Student: The target is an ArsR family transcriptional regulator from Chloroflexota: MTTNEEKKKRTEMLVEMRKERRETVQRAQELLKAQQSARKALERALTGGPHSVPQLAQAVNMPAHEALWHIAAMKKYGIVAEAGTDESGDYYLYRLVKEA

The starting antibody Fv, with heavy (H:) and light (L:) chains each numbered sequentially, is: VH: EVQLVQSGAEVKKPGESLKISCKGSGYRITYYWTGWVRQMPGEGLEWLGIIDPDDSETKYSPSFQGQVTISVDKSINTAYLHWSSLKASDTAMYFCARQKSILLAGAGSTYVLDPWGQGTLVTVSS VL: EIQMTQSPSTLSASVGDRVTITCRASQSIGKGVAWYQQKPGKAPKLLIYKTSTLKSGVPSRFSASGSGTEFTLTISGLQPDDFATYYCQQGETIELAFGQGTKVEIK

This is the structural model for those sequences.
Amino acid sequence: MTTNEEKKKRTEMLVEMRKERRETVQRAQELLKAQQSARKALERALTGGPHSVPQLAQAVNMPAHEALWHIAAMKKYGIVAEAGTDESGDYYLYRLVKEA
Amino acid sequence: EVQLVQSGAEVKKPGESLKISCKGSGYRITYYWTGWVRQMPGEGLEWLGIIDPDDSETKYSPSFQGQVTISVDKSINTAYLHWSSLKASDTAMYFCARQKSILLAGAGSTYVLDPWGQGTLVTVSS
Amino acid sequence: EIQMTQSPSTLSASVGDRVTITCRASQSIGKGVAWYQQKPGKAPKLLIYKTSTLKSGVPSRFSASGSGTEFTLTISGLQPDDFATYYCQQGETIELAFGQGTKVEIK
């Protein structure tokens, strides 16, 4: 391997390493935006009154386990609260917290 | 069983004040909006207004703005409709109802009234 | 505000008839219409929501459809229990509005 070939290989390695870092940052930013968008959709669906996780999941076209994950996080941070159960007693209902 | 139970019929004179009640049973009224609907004798249903009992925010039909006050007492699970000065034209049946959101695809909502209270007849005559 | 115009004001029909009630919105609505049944001296009852969805316990002879500005309620095979006044209600906004009502009288 010549000295010029060694420099070229090193340069190509550094370029590839920077590309991987940019792609990792972009994927993290895209994931964050998707989570924020999902949370905003759930908040919008709750604006008019309380709903169960299955109702919310269907309305926003999201898997139920994903909707449950977001609702649990939003409850932990005080954004939503439990609002009793549905008429059958099978599911908790969740409401937006408006109080400061 | 989810129910709304209203106060009894009232016979009043013009100029008198009145407060009628709507008590929730089987649910916490703070979880849902409560609406009021008027039905004049022989006439249809008229939406009067709504209260969000969580923050007491009210919205009124333009036809009733300034004529009635909607309020809530969370501690006794009760909503109210108030007149400071009744008119003969206030003679009507008054219903309260729970206003529910029904979710649509795309996270939109449509609104319905279910259940309804049994109604309170208010008669205002000189 | 969205106004709902309901027709006819009154209709007379016999047991077994098919009756249709029409409700027209003053502007296009995309979020659907609710229908209520009210018997004399009683509170209204929710029959149908989201334009065409029957509430649990409502007989299958009731149906409804519509979009935009025109909505219909149909009773196929009218029964004595169906003698009542029917109201449409727009639910597009938190501020609701009702049609004027249709009184169904049994001949």

Tutor: All structures and binding effects here are computed estimates, still to be confirmed by experiment.

Student: Does L:T51→A + L:L96→W tend to improve or spoil predicted binding?

Tutor: It seems to do neither. Neither position keeps contact with the target, before or after, so the starting design remains the reference.

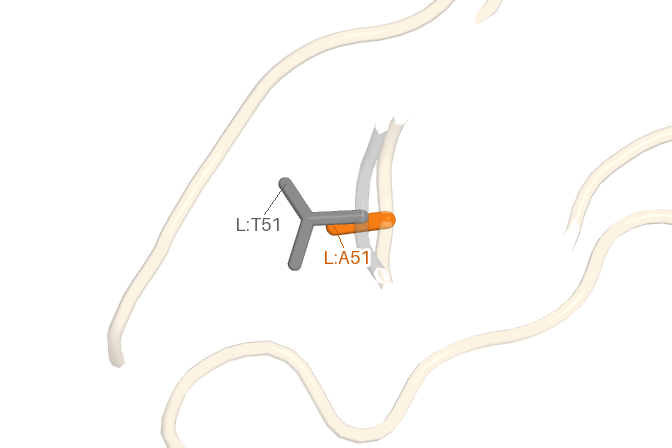
L:T51→A, with no target residue near enough to draw; close-ups show old side chains gray, new ones orange and target residues blue. Here and below, any dashes link polar atoms that lie close in one sampled model; the text counts only contacts that most of the models share.

Student: True or false: with H:L103→I + H:L104→D + H:G106→S + H:G108→Q, predicted binding falls below the reference.

Tutor: True, it binds less well in the model. H:L103, in CDR-H3, nestles among the target's A45, H51, Q55, L56 and A59; isoleucine, branching nearer the backbone, misses Q55. Serine at H:106 loses glycine's backbone hydrogen bond to target A59. Either loss could matter, while H:104 only grazes the target and H:108 stays clear.

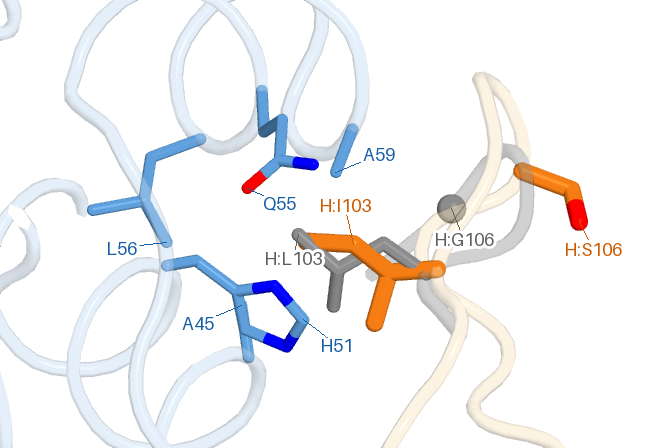
H:L103→I and H:G106→S beside target A45, H51, Q55, L56 and A59.

Student: Would H:Y31→W + H:W33→S + H:L103→S + H:Y111→T strengthen the grip?

Tutor: No, the predicted grip weakens. Tryptophan at H:31 adds target P50 to its contacts with A83 and R95, but H:W33 and H:Y111 give way to side chains that no longer reach target G48. Serine at H:103 hydrogen-bonds to the target yet abandons Q55, L56 and A59, and the pose shifts. Lost nonpolar contact probably outweighs the gains.

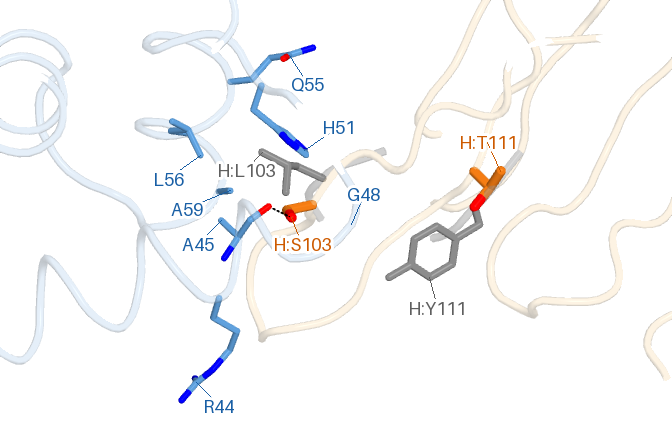
H:L103→S and H:Y111→T near target A45, G48, H51 and A59.

Student: Before I order H:S101→A + H:L103→G + H:L104→I + H:Y111→R, does it hurt binding?

Tutor: Yes, predicted binding suffers badly, and no reliable pose emerges. Alanine cannot make H:S101's side-chain hydrogen bond to target H51, and glycine removes the whole H:L103 side chain. Losing both plausibly unseats the loop.

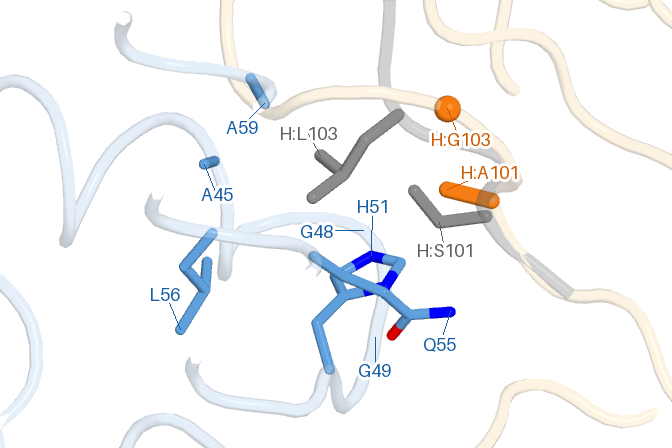
H:L103→G and H:S101→A laid onto the reference pose, near target A45, G48, H51 and A59.

Student: Classify H:D54→N + H:S101→N for predicted affinity: enhancing, neutral or detrimental?

Tutor: Detrimental. Asparagine at H:101 keeps the H51 hydrogen bond and G48 contact, though H:Y111 slips off G48. In CDR-H2, neutralizing H:D54 replaces a salt bridge to target R95 with glancing contacts. Either change could contribute.

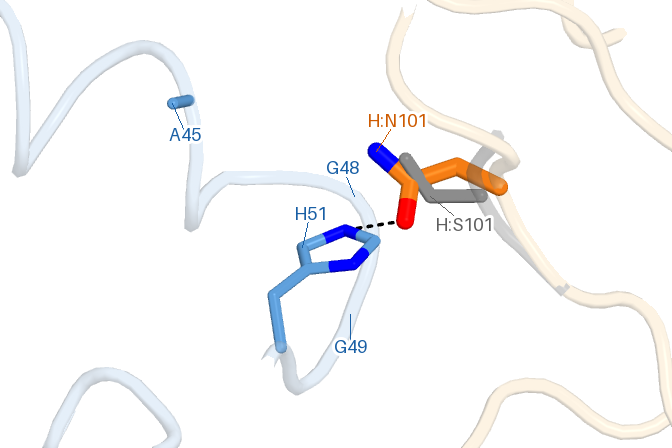
H:S101→N beside target A45, G48, G49 and H51.

Student: What is the predicted effect of H:Y31→T + H:Y32→R + H:L103→Y + H:A107→I?

Tutor: Negative, strongly so. The model cannot place this variant with confidence. It removes the CDR-H1 rings that lie against target A83, R95 and P50, and may crowd CDR-H3, where H:A107's backbone bonds to target A59.

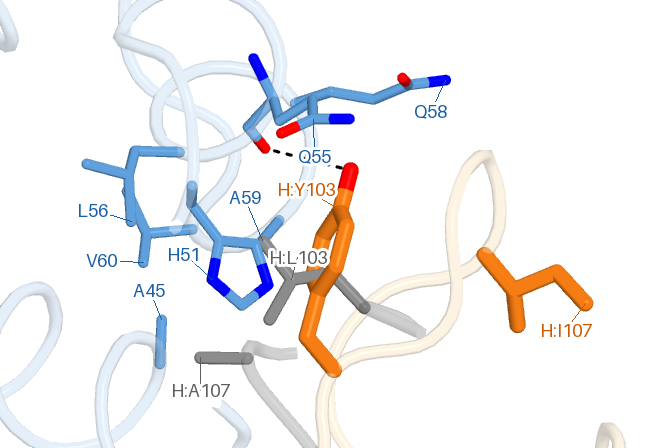
H:L103→Y and H:A107→I near target H51, Q55, Q58 and A59.

Student: Does H:Y32→D + H:D54→T + H:L103→I + H:L104→Q improve or spoil binding?

Tutor: It is predicted to spoil it severely, leaving no trustworthy pose. It gives up the ring against target P50 and the charge pairing with R95, while reshaping H:103. Disturbing all three heavy-chain loops together may be too much.

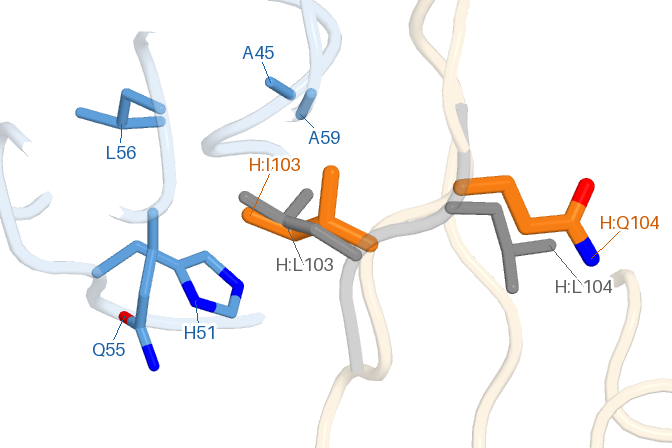
H:L103→I and H:L104→Q near target A45, H51, L56 and A59.

Student: True or false: H:Y32→Q + H:L104→F + H:Y111→R binds less well than the reference.

Tutor: True, as predicted. Glutamine at H:32 leaves target P50, arginine at H:111 only brushes G48, and H:104 remains peripheral. Flat rings likely cover proline and glycine better than flexible polar chains do.

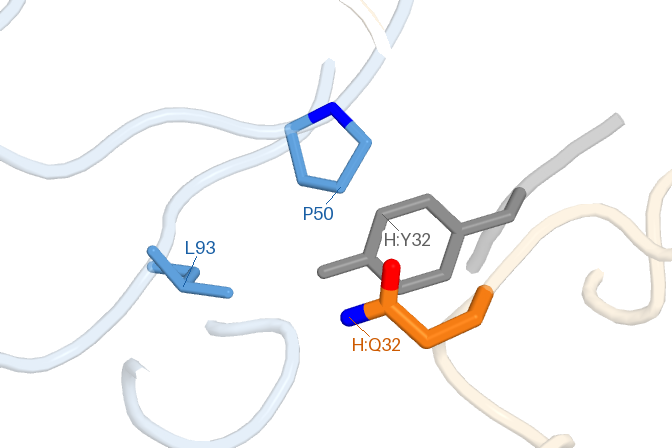
H:Y32→Q with target P50 and L93.

Student: Would H:Y31→W + L:V33→L + L:T51→A strengthen the grip?

Tutor: Yes, it strengthens predicted binding, and this becomes the reference. The larger ring at H:31 keeps A83 and R95 and adds G84, covering more of the target's strands. That is the visible gain, although the light-chain mutations, which make no lasting contact, could help indirectly.

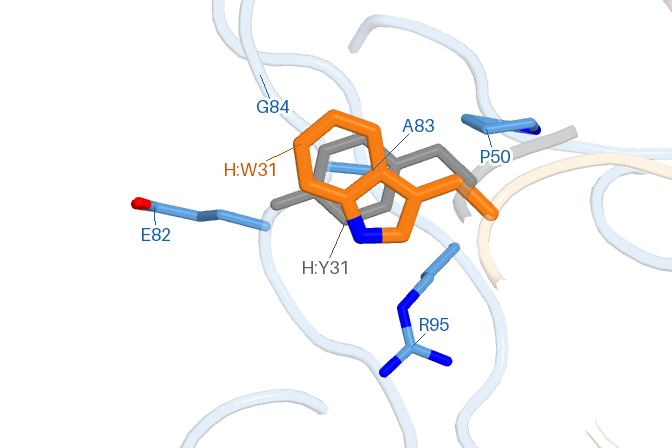
H:Y31→W near target A83, G84 and R95.

Student: Before I order H:W31→Y + H:S101→R + H:L103→F, does it hurt binding?

Tutor: Yes, binding is expected to suffer. Arginine at H:101 trades the H51 hydrogen bond for bonds to the target backbone at R44 and A45. Phenylalanine at H:103 misses L56, and tyrosine at H:31 loses G84 despite gaining P50 and a bond to R95. The pose shifts and both backbone bonds to A59 vanish, suggesting that the extra bulk displaces CDR-H3.

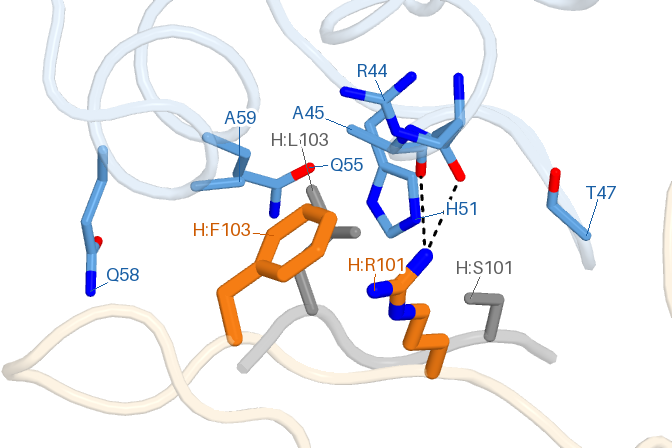
H:L103→F and H:S101→R near target R44, A45, H51 and A59.

Student: How would you classify H:P53→A + H:A107→G + H:S109→N + L:I94→T?

Tutor: Enhancing, by prediction, so all four carry forward. Asparagine's longer reach at H:109 gives a hydrogen bond to the target backbone at R44, and H:D54 gains one to the backbone of K98. Glycine at H:107 preserves the A59 bond, which needs no side chain. H:53 and L:94 stay off the target, and this round cannot apportion the credit.

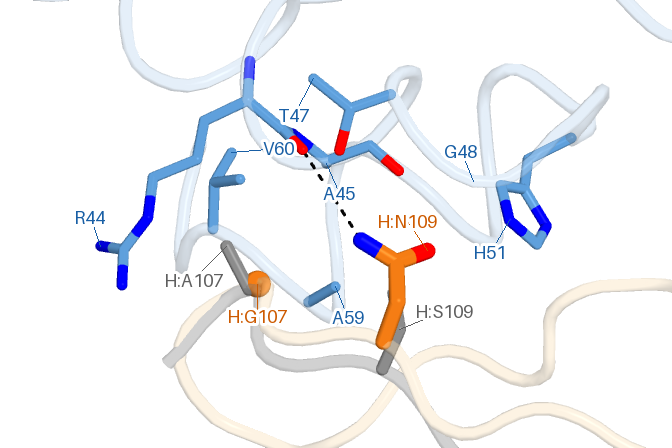
H:A107→G and H:S109→N near target R44, A45 and A59.

Student: What does H:L104→F + L:E92→L do to predicted binding?

Tutor: Neutral, so the reference stands. H:104 still only skims target A59, and L:92 makes no steady contact. Nearby, H:A105 settles against target Q58 and H:G106 bonds to its backbone, but H:N109 loses its R44 bond. These may cancel.

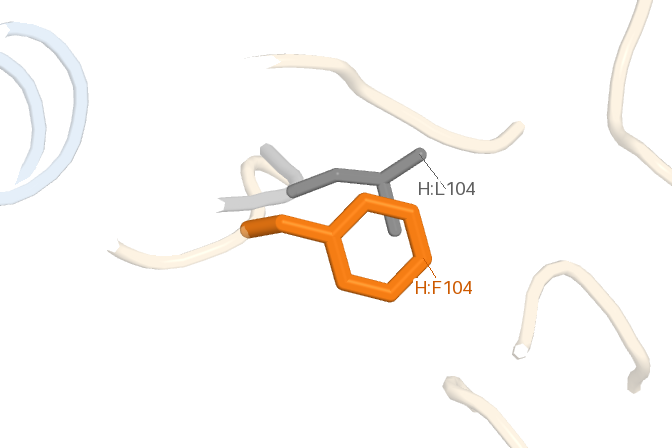
H:L104→F, with no target residue near enough to draw.

Student: Does H:D55→G + H:L104→F improve or spoil binding?

Tutor: It improves predicted binding and becomes the reference. The contacts do not explain why: H:G106 gains the Q58 backbone bond, but H:D54 loses its R95 salt bridge and K98 hydrogen bond, and H:N109 lets go of R44. H:D55 only brushed target K98. Since H:L104→F was in the neutral pair just now, glycine may be easing the shape of CDR-H2, but it is untested alone.

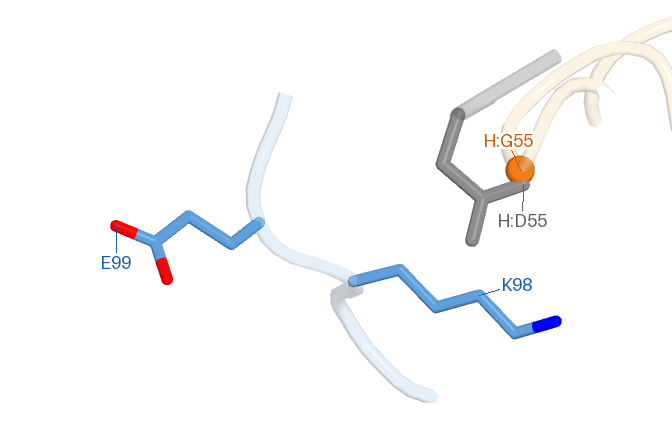
H:D55→G near target K98 and E99.

Student: True or false: H:W31→Y + H:D54→R + H:A105→P + H:L113→F lowers predicted binding.

Tutor: True, it falls below the reference. Tyrosine again misses target G84. Arginine at H:54 bonds to the backbone of target L96 but brings positive charge beside K98, a likely penalty even though H:E57 now pairs with that lysine. Proline at H:105 keeps the Q58 contact, and H:113 stays off the target.

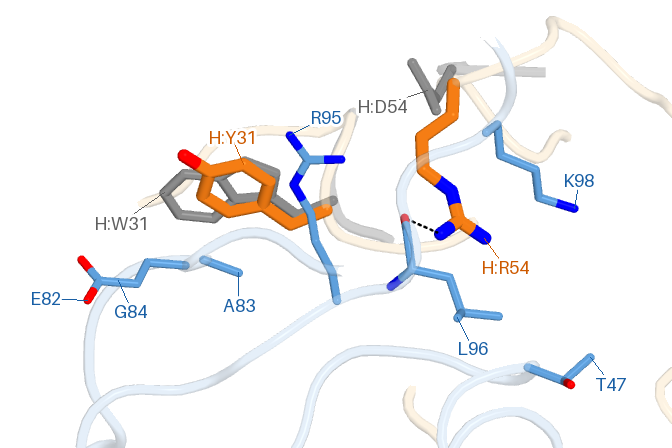
H:W31→Y and H:D54→R near target G84, R95, L96 and K98.

Student: Would H:S101→Y + H:L103→M + H:G107→F strengthen the grip?

Tutor: No, the predicted grip weakens sharply, with no dependable pose to inspect. Large rings replace two small residues that hydrogen-bond to target H51 and A59, while leucine becomes more flexible methionine. Crowding is a reasonable guess.

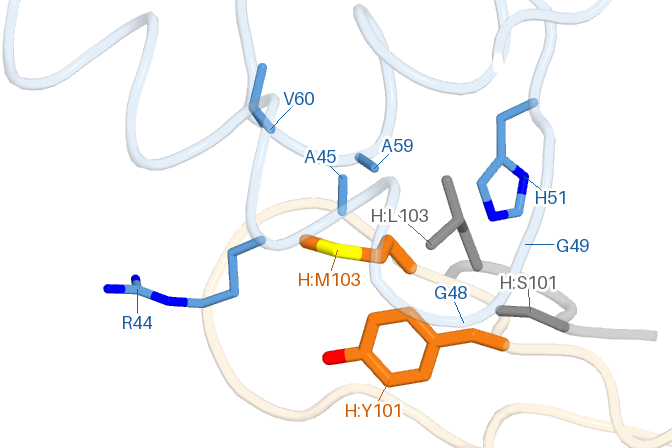
H:L103→M and H:S101→Y near target A45, G48, H51 and A59.

Student: Before I order H:W31→Y + H:G106→N, does it hurt binding?

Tutor: Yes, modelled binding suffers. Asparagine at H:106 keeps the backbone bond to target Q58, so the visible loss is again H:31's contact with G84. That points toward tryptophan, although asparagine could also strain a turn suited to glycine.

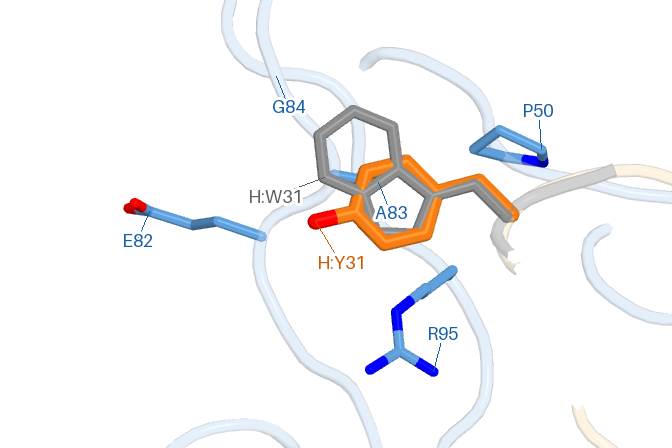
H:W31→Y near target A83, G84 and R95.

Student: Which design comes out best?

Tutor: The reference reached with H:D55→G + H:L104→F. It also carries H:Y31→W + H:P53→A + H:A107→G + H:S109→N + L:V33→L + L:T51→A + L:I94→T. It is predicted to bind far better than the start, with a moderately confident interface: VH: EVQLVQSGAEVKKPGESLKISCKGSGYRITWYWTGWVRQMPGEGLEWLGIIDADGSETKYSPSFQGQVTISVDKSINTAYLHWSSLKASDTAMYFCARQKSILFAGGGNTYVLDPWGQGTLVTVSS VL: EIQMTQSPSTLSASVGDRVTITCRASQSIGKGLAWYQQKPGKAPKLLIYKASTLKSGVPSRFSASGSGTEFTLTISGLQPDDFATYYCQQGETTELAFGQGTKVEIK

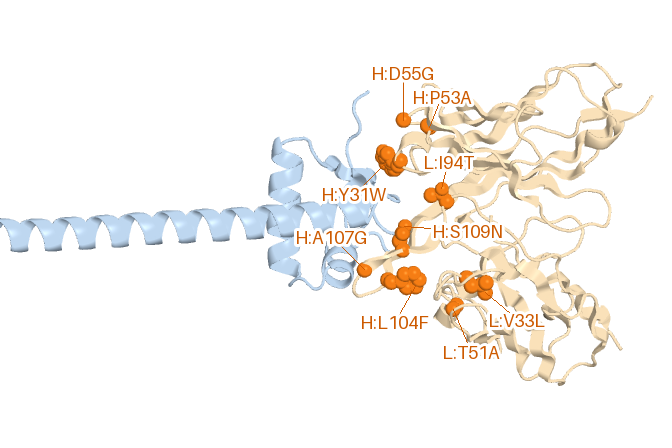
The final complex, with the target pale blue, the binder pale orange and side chains that differ from the start as orange spheres.

Student: What does this target want from a binder?

Tutor: The predictions favor a heavy-chain interface centered on leucine at H:103, among target A45, H51, Q55, L56 and A59. Every variant replacing it fares worse, though always with other mutations present. Around it, they favor a small hydrogen-bonding serine at H:101 for H51, and glycines at H:106 and H:107, whose backbones pair with Q58 and A59.

They also favor aromatic cover: tryptophan at H:31 over A83, G84 and R95, tyrosine at H:32 on P50, and tyrosine at H:111 on G48. Near target K98 they favor acidic residues, with H:D52 forming a salt bridge and H:D54 alongside, while H:55 can be glycine.

They argue against bulk at H:101 or H:107, a larger or much smaller side chain at H:103, positive charge at H:54, and trading the aromatic rings for polar chains.